Our target is the region 4 type 2 domain-containing protein of the RNA polymerase sigma factor 70 family, from Ligilactobacillus acidipiscis. The site spans helices and loops, where hydrophobic side chains lie among acidic and basic ones. Everything we will see, structures and binding effects alike, is computed rather than measured.

The target sequence is: MNSFKENKKFLMQYRITQKKIDELEEELSKLDDQTHVQSQKLTGMPSSESLNDYDTLIVHKTSVQDEINRLSIIARKQFKTVLEVILKLNNKDYRDILELYFLYRLTLDDIALKINMSCRNVERLYSQAVKSCR

Our 89-residue minibinder starts as: QEEEREREAREMRRAIRRARRQIRRQLQNAREQMRDVIRREDAPSEDGGEASEASDREFVRKLRRVRRAFKRVIRELKRAREEQERASR

The predicted pose of the binder on its target:
Amino acid sequence: MNSFKENKKFLMQYRITQKKIDELEEELSKLDDQTHVQSQKLTGMPSSESLNDYDTLIVHKTSVQDEINRLSIIARKQFKTVLEVILKLNNKDYRDILELYFLYRLTLDDIALKINMSCRNVERLYSQAVKSCR
Amino acid sequence: QEEEREREAREMRRAIRRARRQIRRQLQNAREQMRDVIRREDAPSEDGGEASEASDREFVRKLRRVRRAFKRVIRELKRAREEQERASR
Repeated sequence: MNSFKENKKFLMQYRITQKKIDELEEELSKLDDQTHVQSQKLTGMPSSESLNDYDTLIVHKTSVQDEINRLSIIARKQFKTVLEVILKLNNKDYRDILELYFLYRLTLDDIALKINMSCRNVERLYSQAVKSCR
Repeated sequence: QEEEREREAREMRRAIRRARRQIRRQLQNAREQMRDVIRREDAPSEDGGEASEASDREFVRKLRRVRRAFKRVIRELKRAREEQERASR
């Protein structure tokens, strides 16, 4: 029998990776904006400083994209692994709560509203569901 | 006045039921979409490296869209709940 802490750590894996991807996607968006502005400085007769600045942004943007790609491979595998464990649970409420929380990243309050239960009851079911994994 | 309150309460209950059905349907659709994406990725690929990266990025984008759809419906439910609570004062 696995501890609650061990099961929760396993279930959290996708959520942690996806949060990192979200943060990198925001950074990439900022770099795209900076690259667009810097490319406008290259019209006409660009300076060597403008060319270096542009190259630096492109290298950084490429590095961020590469990390997103690497984490996306991990995230898909983690999502599948977590989903398979969740779907083995015999209780529909357990499956719904864990899927909504760990894979779709809703709050327990949001889930309580969806299921039409008190937050206390959803917290109780959440704890029972985590313990029941595997 | 009581009739108006009862009508508003019925409309609120209907709105909440519609929102819950929408969330359930979107959850089912998300499960189907993710199973389809995963199934396609398990098929043999002659150009595995580049195709795998593109498929993984597509998975992340689809899941982000699903999550945004859930969040929108949840916001509608929260607004409906707050209106119900204000009306019952």

It meets the target with two helices. Each step makes replacements in the best binder so far, the parent sequence.

## Step 1

M34W + L77Y is worth a look, because it doesn't move predicted binding. In the first helix, Trp34 keeps methionine's contact with target Phe79, reaches Leu83 and hydrogen bonds to Tyr104. In the second, Tyr77 rests on target Leu113, as leucine does. The rings seem to fit without any net benefit, so we keep the parent sequence.

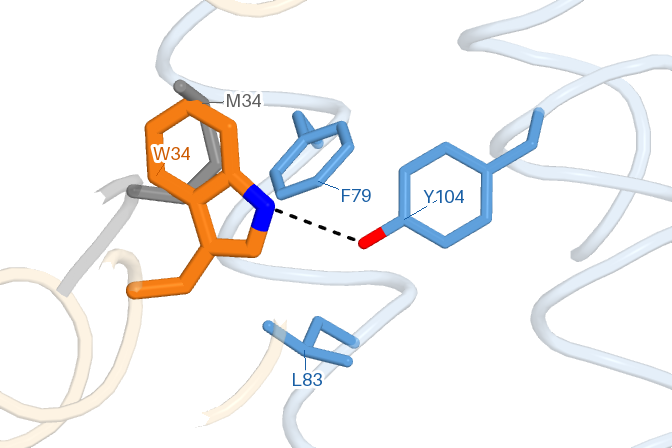
M34W near target Phe79, Leu83 and Tyr104, with the old side chain gray, the new one orange and target residues blue. Each close-up shows one of several predicted models, with close polar atoms joined by dashes; some don't hold up in repeat predictions, and the text doesn't count them.

## Step 2

Under R24Q, predicted affinity moves upward. Arg24, in the binder's first helix, sits close to target Lys92 and Lys114, positive against positive. Neutral glutamine only grazes Lys114. Relief of that repulsion probably explains the gain, which comes despite a few lost contacts on the second helix. We carry R24Q forward.

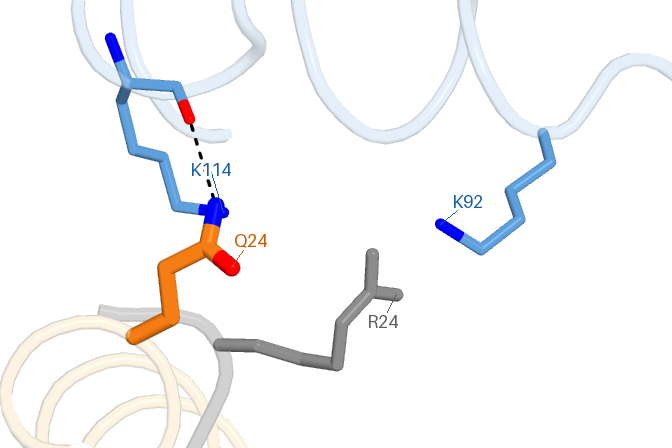
R24Q beside target Lys92 and Lys114.

## Step 3

Predicted binding by R31I + R35L + I38F + V66G trails that of the parent sequence. The variant has no reliable placement on the target, so we can only ask what it gives up. Binder Arg31 forms salt bridges with target Asp96 and Glu99, which isoleucine cannot do. Glycine removes Val66's packing against target Tyr104 and tends to weaken helices. Either could hurt, but we cannot separate the four replacements.

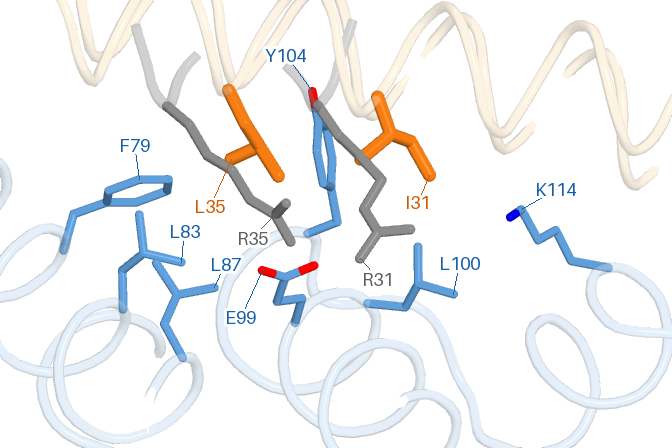
R31I and R35L with target residues including Leu83, Leu87 and Glu99.

## Step 4

I38M + E41I + R64W + R67S deserves a look, because it impairs predicted binding. Binder Met38 adds a contact with target Leu83, but Ile41 and Trp64 give up salt bridges to target Arg76 and Glu25. Ser67 escapes the like charge of target Arg105, while trading arginine's hydrogen bonds to Tyr14 and the Leu103 backbone for one to the Tyr104 backbone. The polar losses plausibly outweigh the gains.

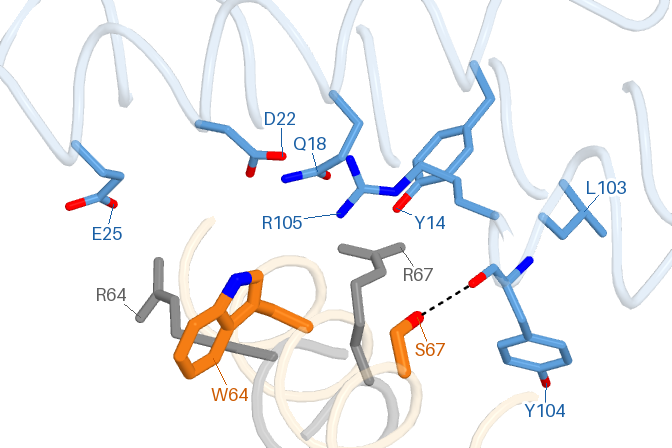
R67S and R64W near target Tyr14, Glu25, Tyr104 and Arg105.

## Step 5

Under R31T + E41A, computed affinity moves downward. Both replacements remove salt bridges from the first helix: Arg31's with target Asp96 and Glu99, and Glu41's with target Arg76. Threonine only brushes Glu99 and Tyr104, and alanine touches Arg76 without pairing with its charge. Salt bridges gained on the second helix apparently do not compensate, and the parent sequence stays.

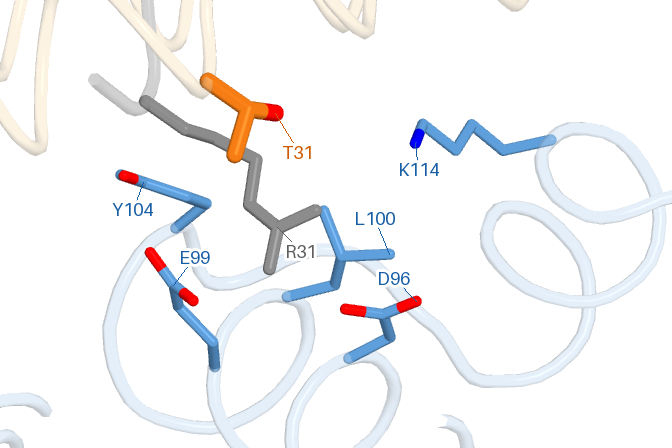
R31T near target Asp96, Glu99 and Tyr104.

## Step 6

Predicted binding by R35D + F59I + L63A + V66F falls far behind that of the parent sequence, and the model cannot place it with confidence. In the parent, Phe59, Leu63 and Val66 line the second helix and together cover target Phe79 and Tyr104. Shrinking two and enlarging the third may spoil that fit. Asp35 also puts a negative charge beside the target's hydrophobic Leu87.

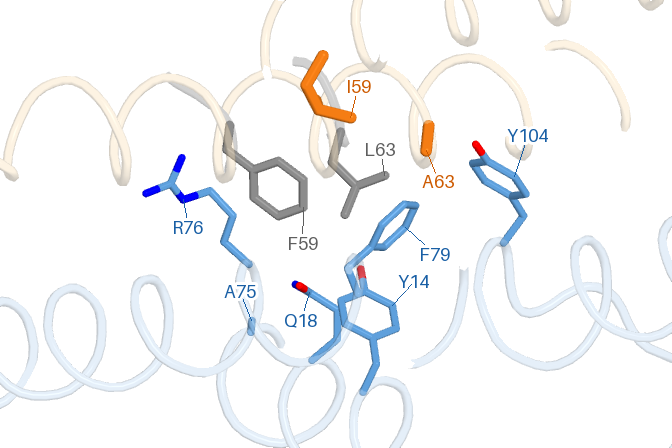
L63A and F59I, laid onto the parent's pose, near target Tyr14, Arg76, Phe79 and Tyr104.

## Step 7

L27H + M34L + R35L + I38F is worth a look, because it greatly improves predicted binding. All four lie on the first helix. Where Leu27 touches only target Lys114, histidine also meets Asp96, Glu99 and Leu100, and hydrogen bonds to Glu99. A polar ring seems well suited to that mixed surface.

Binder Leu35 covers target Leu83 as well as Leu87, a natural setting for a hydrophobic side chain. Leu34 stays on target Phe79 and Tyr104, and Phe38 on Phe79 and Lys80. No single replacement can claim the gain, and all four go forward. Notice that R35L and I38F also appear in step 3, so their companions matter.

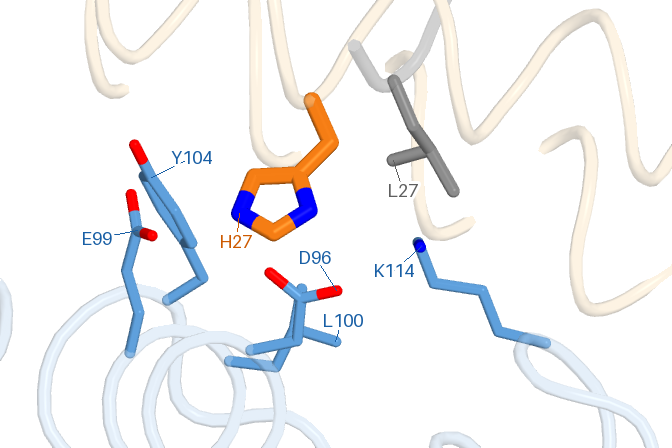
L27H among target Asp96, Glu99, Leu100 and Lys114.

## Step 8

Under R31T + A80L, predicted affinity moves upward. Binder position 31 again loses its salt bridges, but now threonine lies against target Leu83 and hydrogen bonds to Glu99 and Tyr104. Binder His27 and Ala30 also settle onto Tyr104. Position 80, on the second helix, has no lasting target contact before or after.

Why the contrast with step 5? Perhaps the remodelled helix lets a small side chain sit closer. But Glu41 is also retained here, and Leu80 could act indirectly. This pair joins the parent sequence.

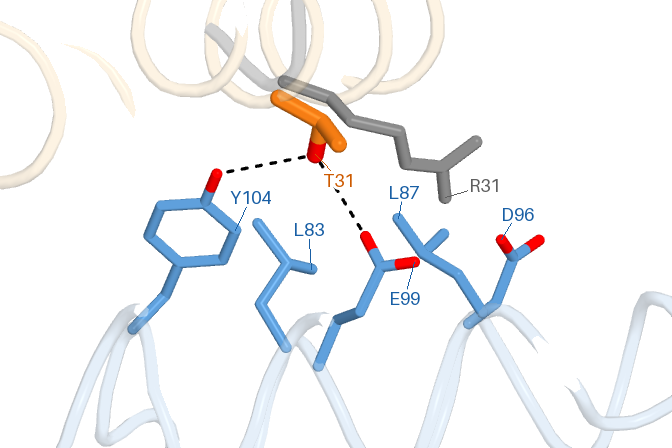
R31T among target Leu83, Glu99 and Tyr104.

## Step 9

Modelled binding by L34R + E41Q + L77V + K78A trails far behind that of the parent sequence. Binder Arg34 gains a salt bridge with target Glu99, but His27 loses its hydrogen bond there, suggesting competition. Gln41 lets go of target Arg76. On the second helix, Val77 no longer holds target Leu113, and Ala78 loses the salt bridge to Asp110. One new charge pair apparently cannot cover those losses.

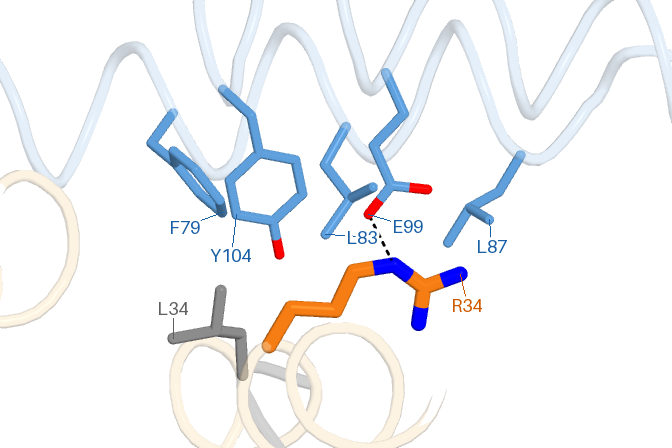
L34R near target Phe79, Leu83 and Glu99.

## Step 10

R20Y + A30L + F70L + L77K merits a look, because it sharply impairs predicted binding. Binder Tyr20 loses arginine's hydrogen bonds to target Asn116 and the Leu113 backbone, although Lys77 picks up both partners. Leu70 loses the phenylalanine's contacts with target Leu100 and Tyr104, and Leu30 hardly meets Tyr104. A looser grip on that tyrosine is one plausible cause.

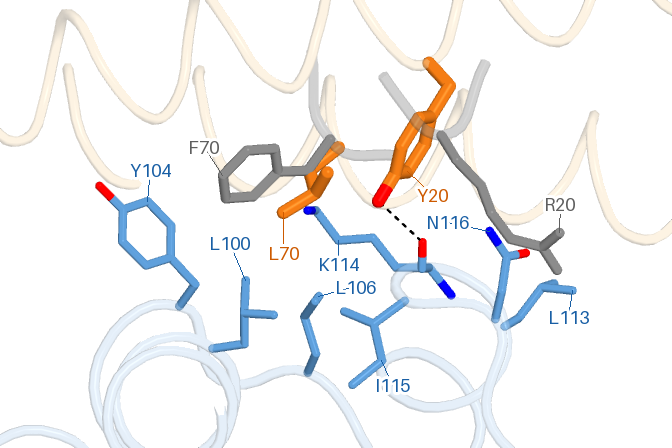
F70L and R20Y near target Leu100, Tyr104, Leu113 and Asn116.

## Step 11

Under K62V, predicted affinity does not move appreciably. Neither lysine nor valine at this second-helix position keeps in touch with the target, which probably explains the indifference. We keep lysine.

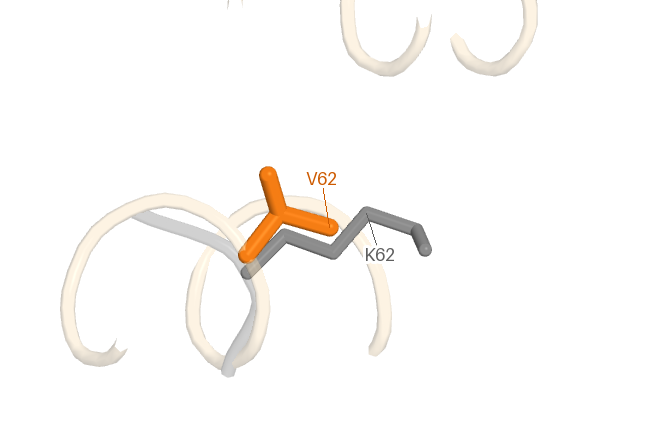
K62V, with no target residue close enough to draw.

## Step 12

Predicted binding by A51G + K78R resembles that of the parent sequence. Binder position 51 makes no lasting contact. Arg78 reproduces lysine's salt bridge with target Asp110 and its packing on Leu113, so either long, positive side chain seems to serve. Neither replacement is kept.

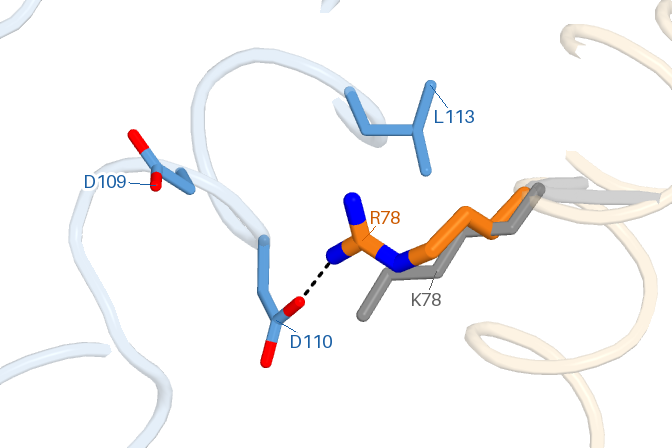
K78R beside target Asp109, Asp110 and Leu113.

## Step 13

I74P + L77A is worth a look, because it severely impairs predicted binding, leaving no trustworthy model of the complex. In the parent, Ile74 rests on target Asp110 and Leu77 on Leu113. Proline lacks the backbone hydrogen a helix needs, and alanine offers little packing surface, so this stretch of the second helix may lose both shape and grip.

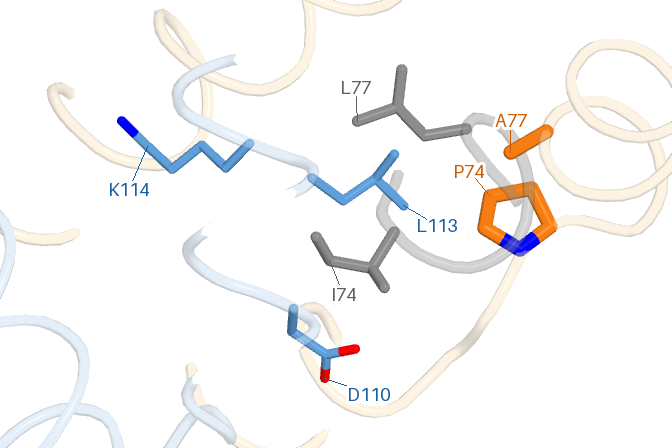
I74P and L77A, laid onto the parent's pose, near target Asp110, Leu113 and Lys114.

## Step 14

Under S52Q + K78R, computed affinity stays about level. Binder position 52 only skims target Arg76 with either side chain, and Arg78 again preserves the contacts with target Asp110 and Leu113. The parent sequence stands.

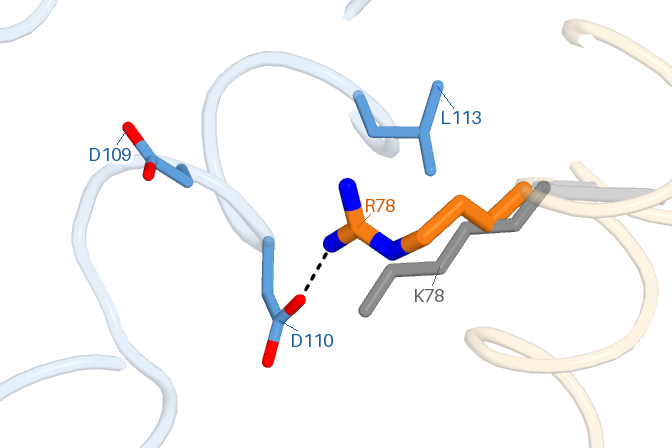
K78R with target Asp109, Asp110 and Leu113.

## Step 15

Predicted binding by Q33N + E85R is much like that of the parent sequence. Neither binder position, one on each helix, engages the target consistently, which is probably why even a charge reversal is tolerated. We keep neither.

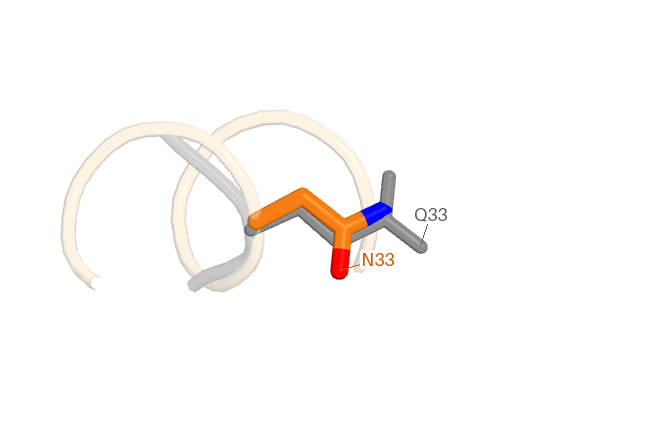
Q33N, with no target residue near enough to show.

## Step 16

F70I + L77Q deserves a look, because it strongly impairs predicted binding. Binder Phe70 spans target Leu100, Tyr104 and Leu106, whereas isoleucine reaches only Leu106. Gln77 still touches target Leu113, but offers it a polar side chain. Binder Arg20 and Thr31 each lose a hydrogen bond too. The missing ring is a likely culprit, though position 77 changes alongside it, as in step 10.

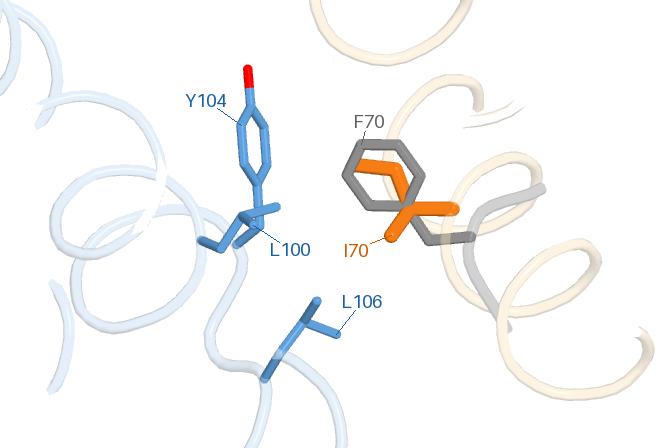
F70I near target Leu100, Tyr104 and Leu106.

## Step 17

Under A30V + F38L, predicted affinity is essentially unchanged. Binder Val30 keeps alanine's contact with target Tyr104. Leu38 covers target Phe79 and Lys80, as phenylalanine does, and adds Arg76, so an aromatic ring seems optional here. The parent sequence remains.

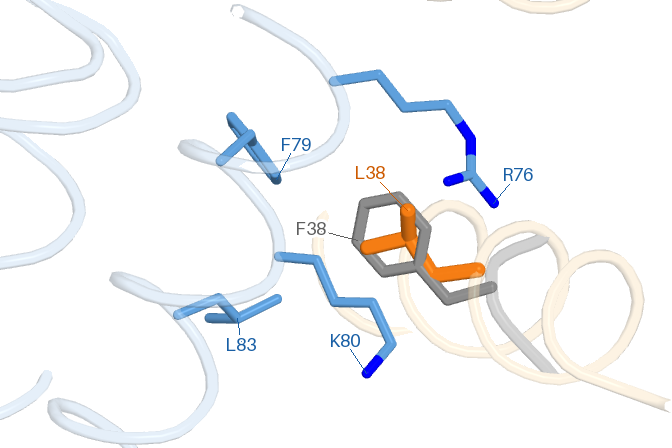
F38L near target Arg76, Phe79 and Lys80.

## What the target wants

Our best design comes from step 8 and carries R24Q + L27H + R31T + M34L + R35L + I38F + A80L. It is predicted to bind far better than the start, with a confidently modelled interface.

Its sequence is: QEEEREREAREMRRAIRRARRQIQRQHQNATEQLLDVFRREDAPSEDGGEASEASDREFVRKLRRVRRAFKRVIRELKRLREEQERASR

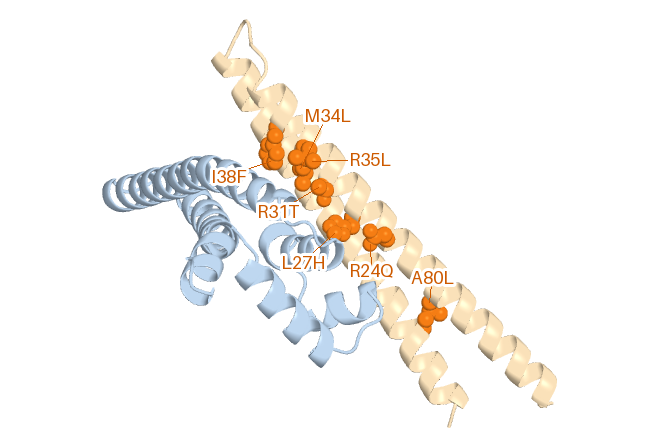
The final complex, target pale blue and binder pale orange, with side chains that differ from the start as orange spheres.

The predictions favor hydrophobic cover of target Phe79, Leu83, Leu87 and Tyr104, supplied by binder Leu34, Leu35, Phe38, Phe59, Leu63 and Val66. They also favor phenylalanine at binder position 70, across target Leu100, Tyr104 and Leu106, and a sizeable hydrophobic side chain at 77 against target Leu113.

Around that core, they favor binder His27 together with Thr31, hydrogen bonding to target Glu99, and neutral glutamine at 24 near the target's lysines. The best design also keeps binder Arg20 bonded to target Asn116, acidic Glu41 facing target Arg76, and a positive side chain at 78 facing target Asp110.

Most of these preferences are inferred from combined replacements. With that caution, the predictions argue against positive charge at binder position 24, charge at 34, smaller side chains at 59, 63 and 70, and proline or glycine where the second helix packs against the target.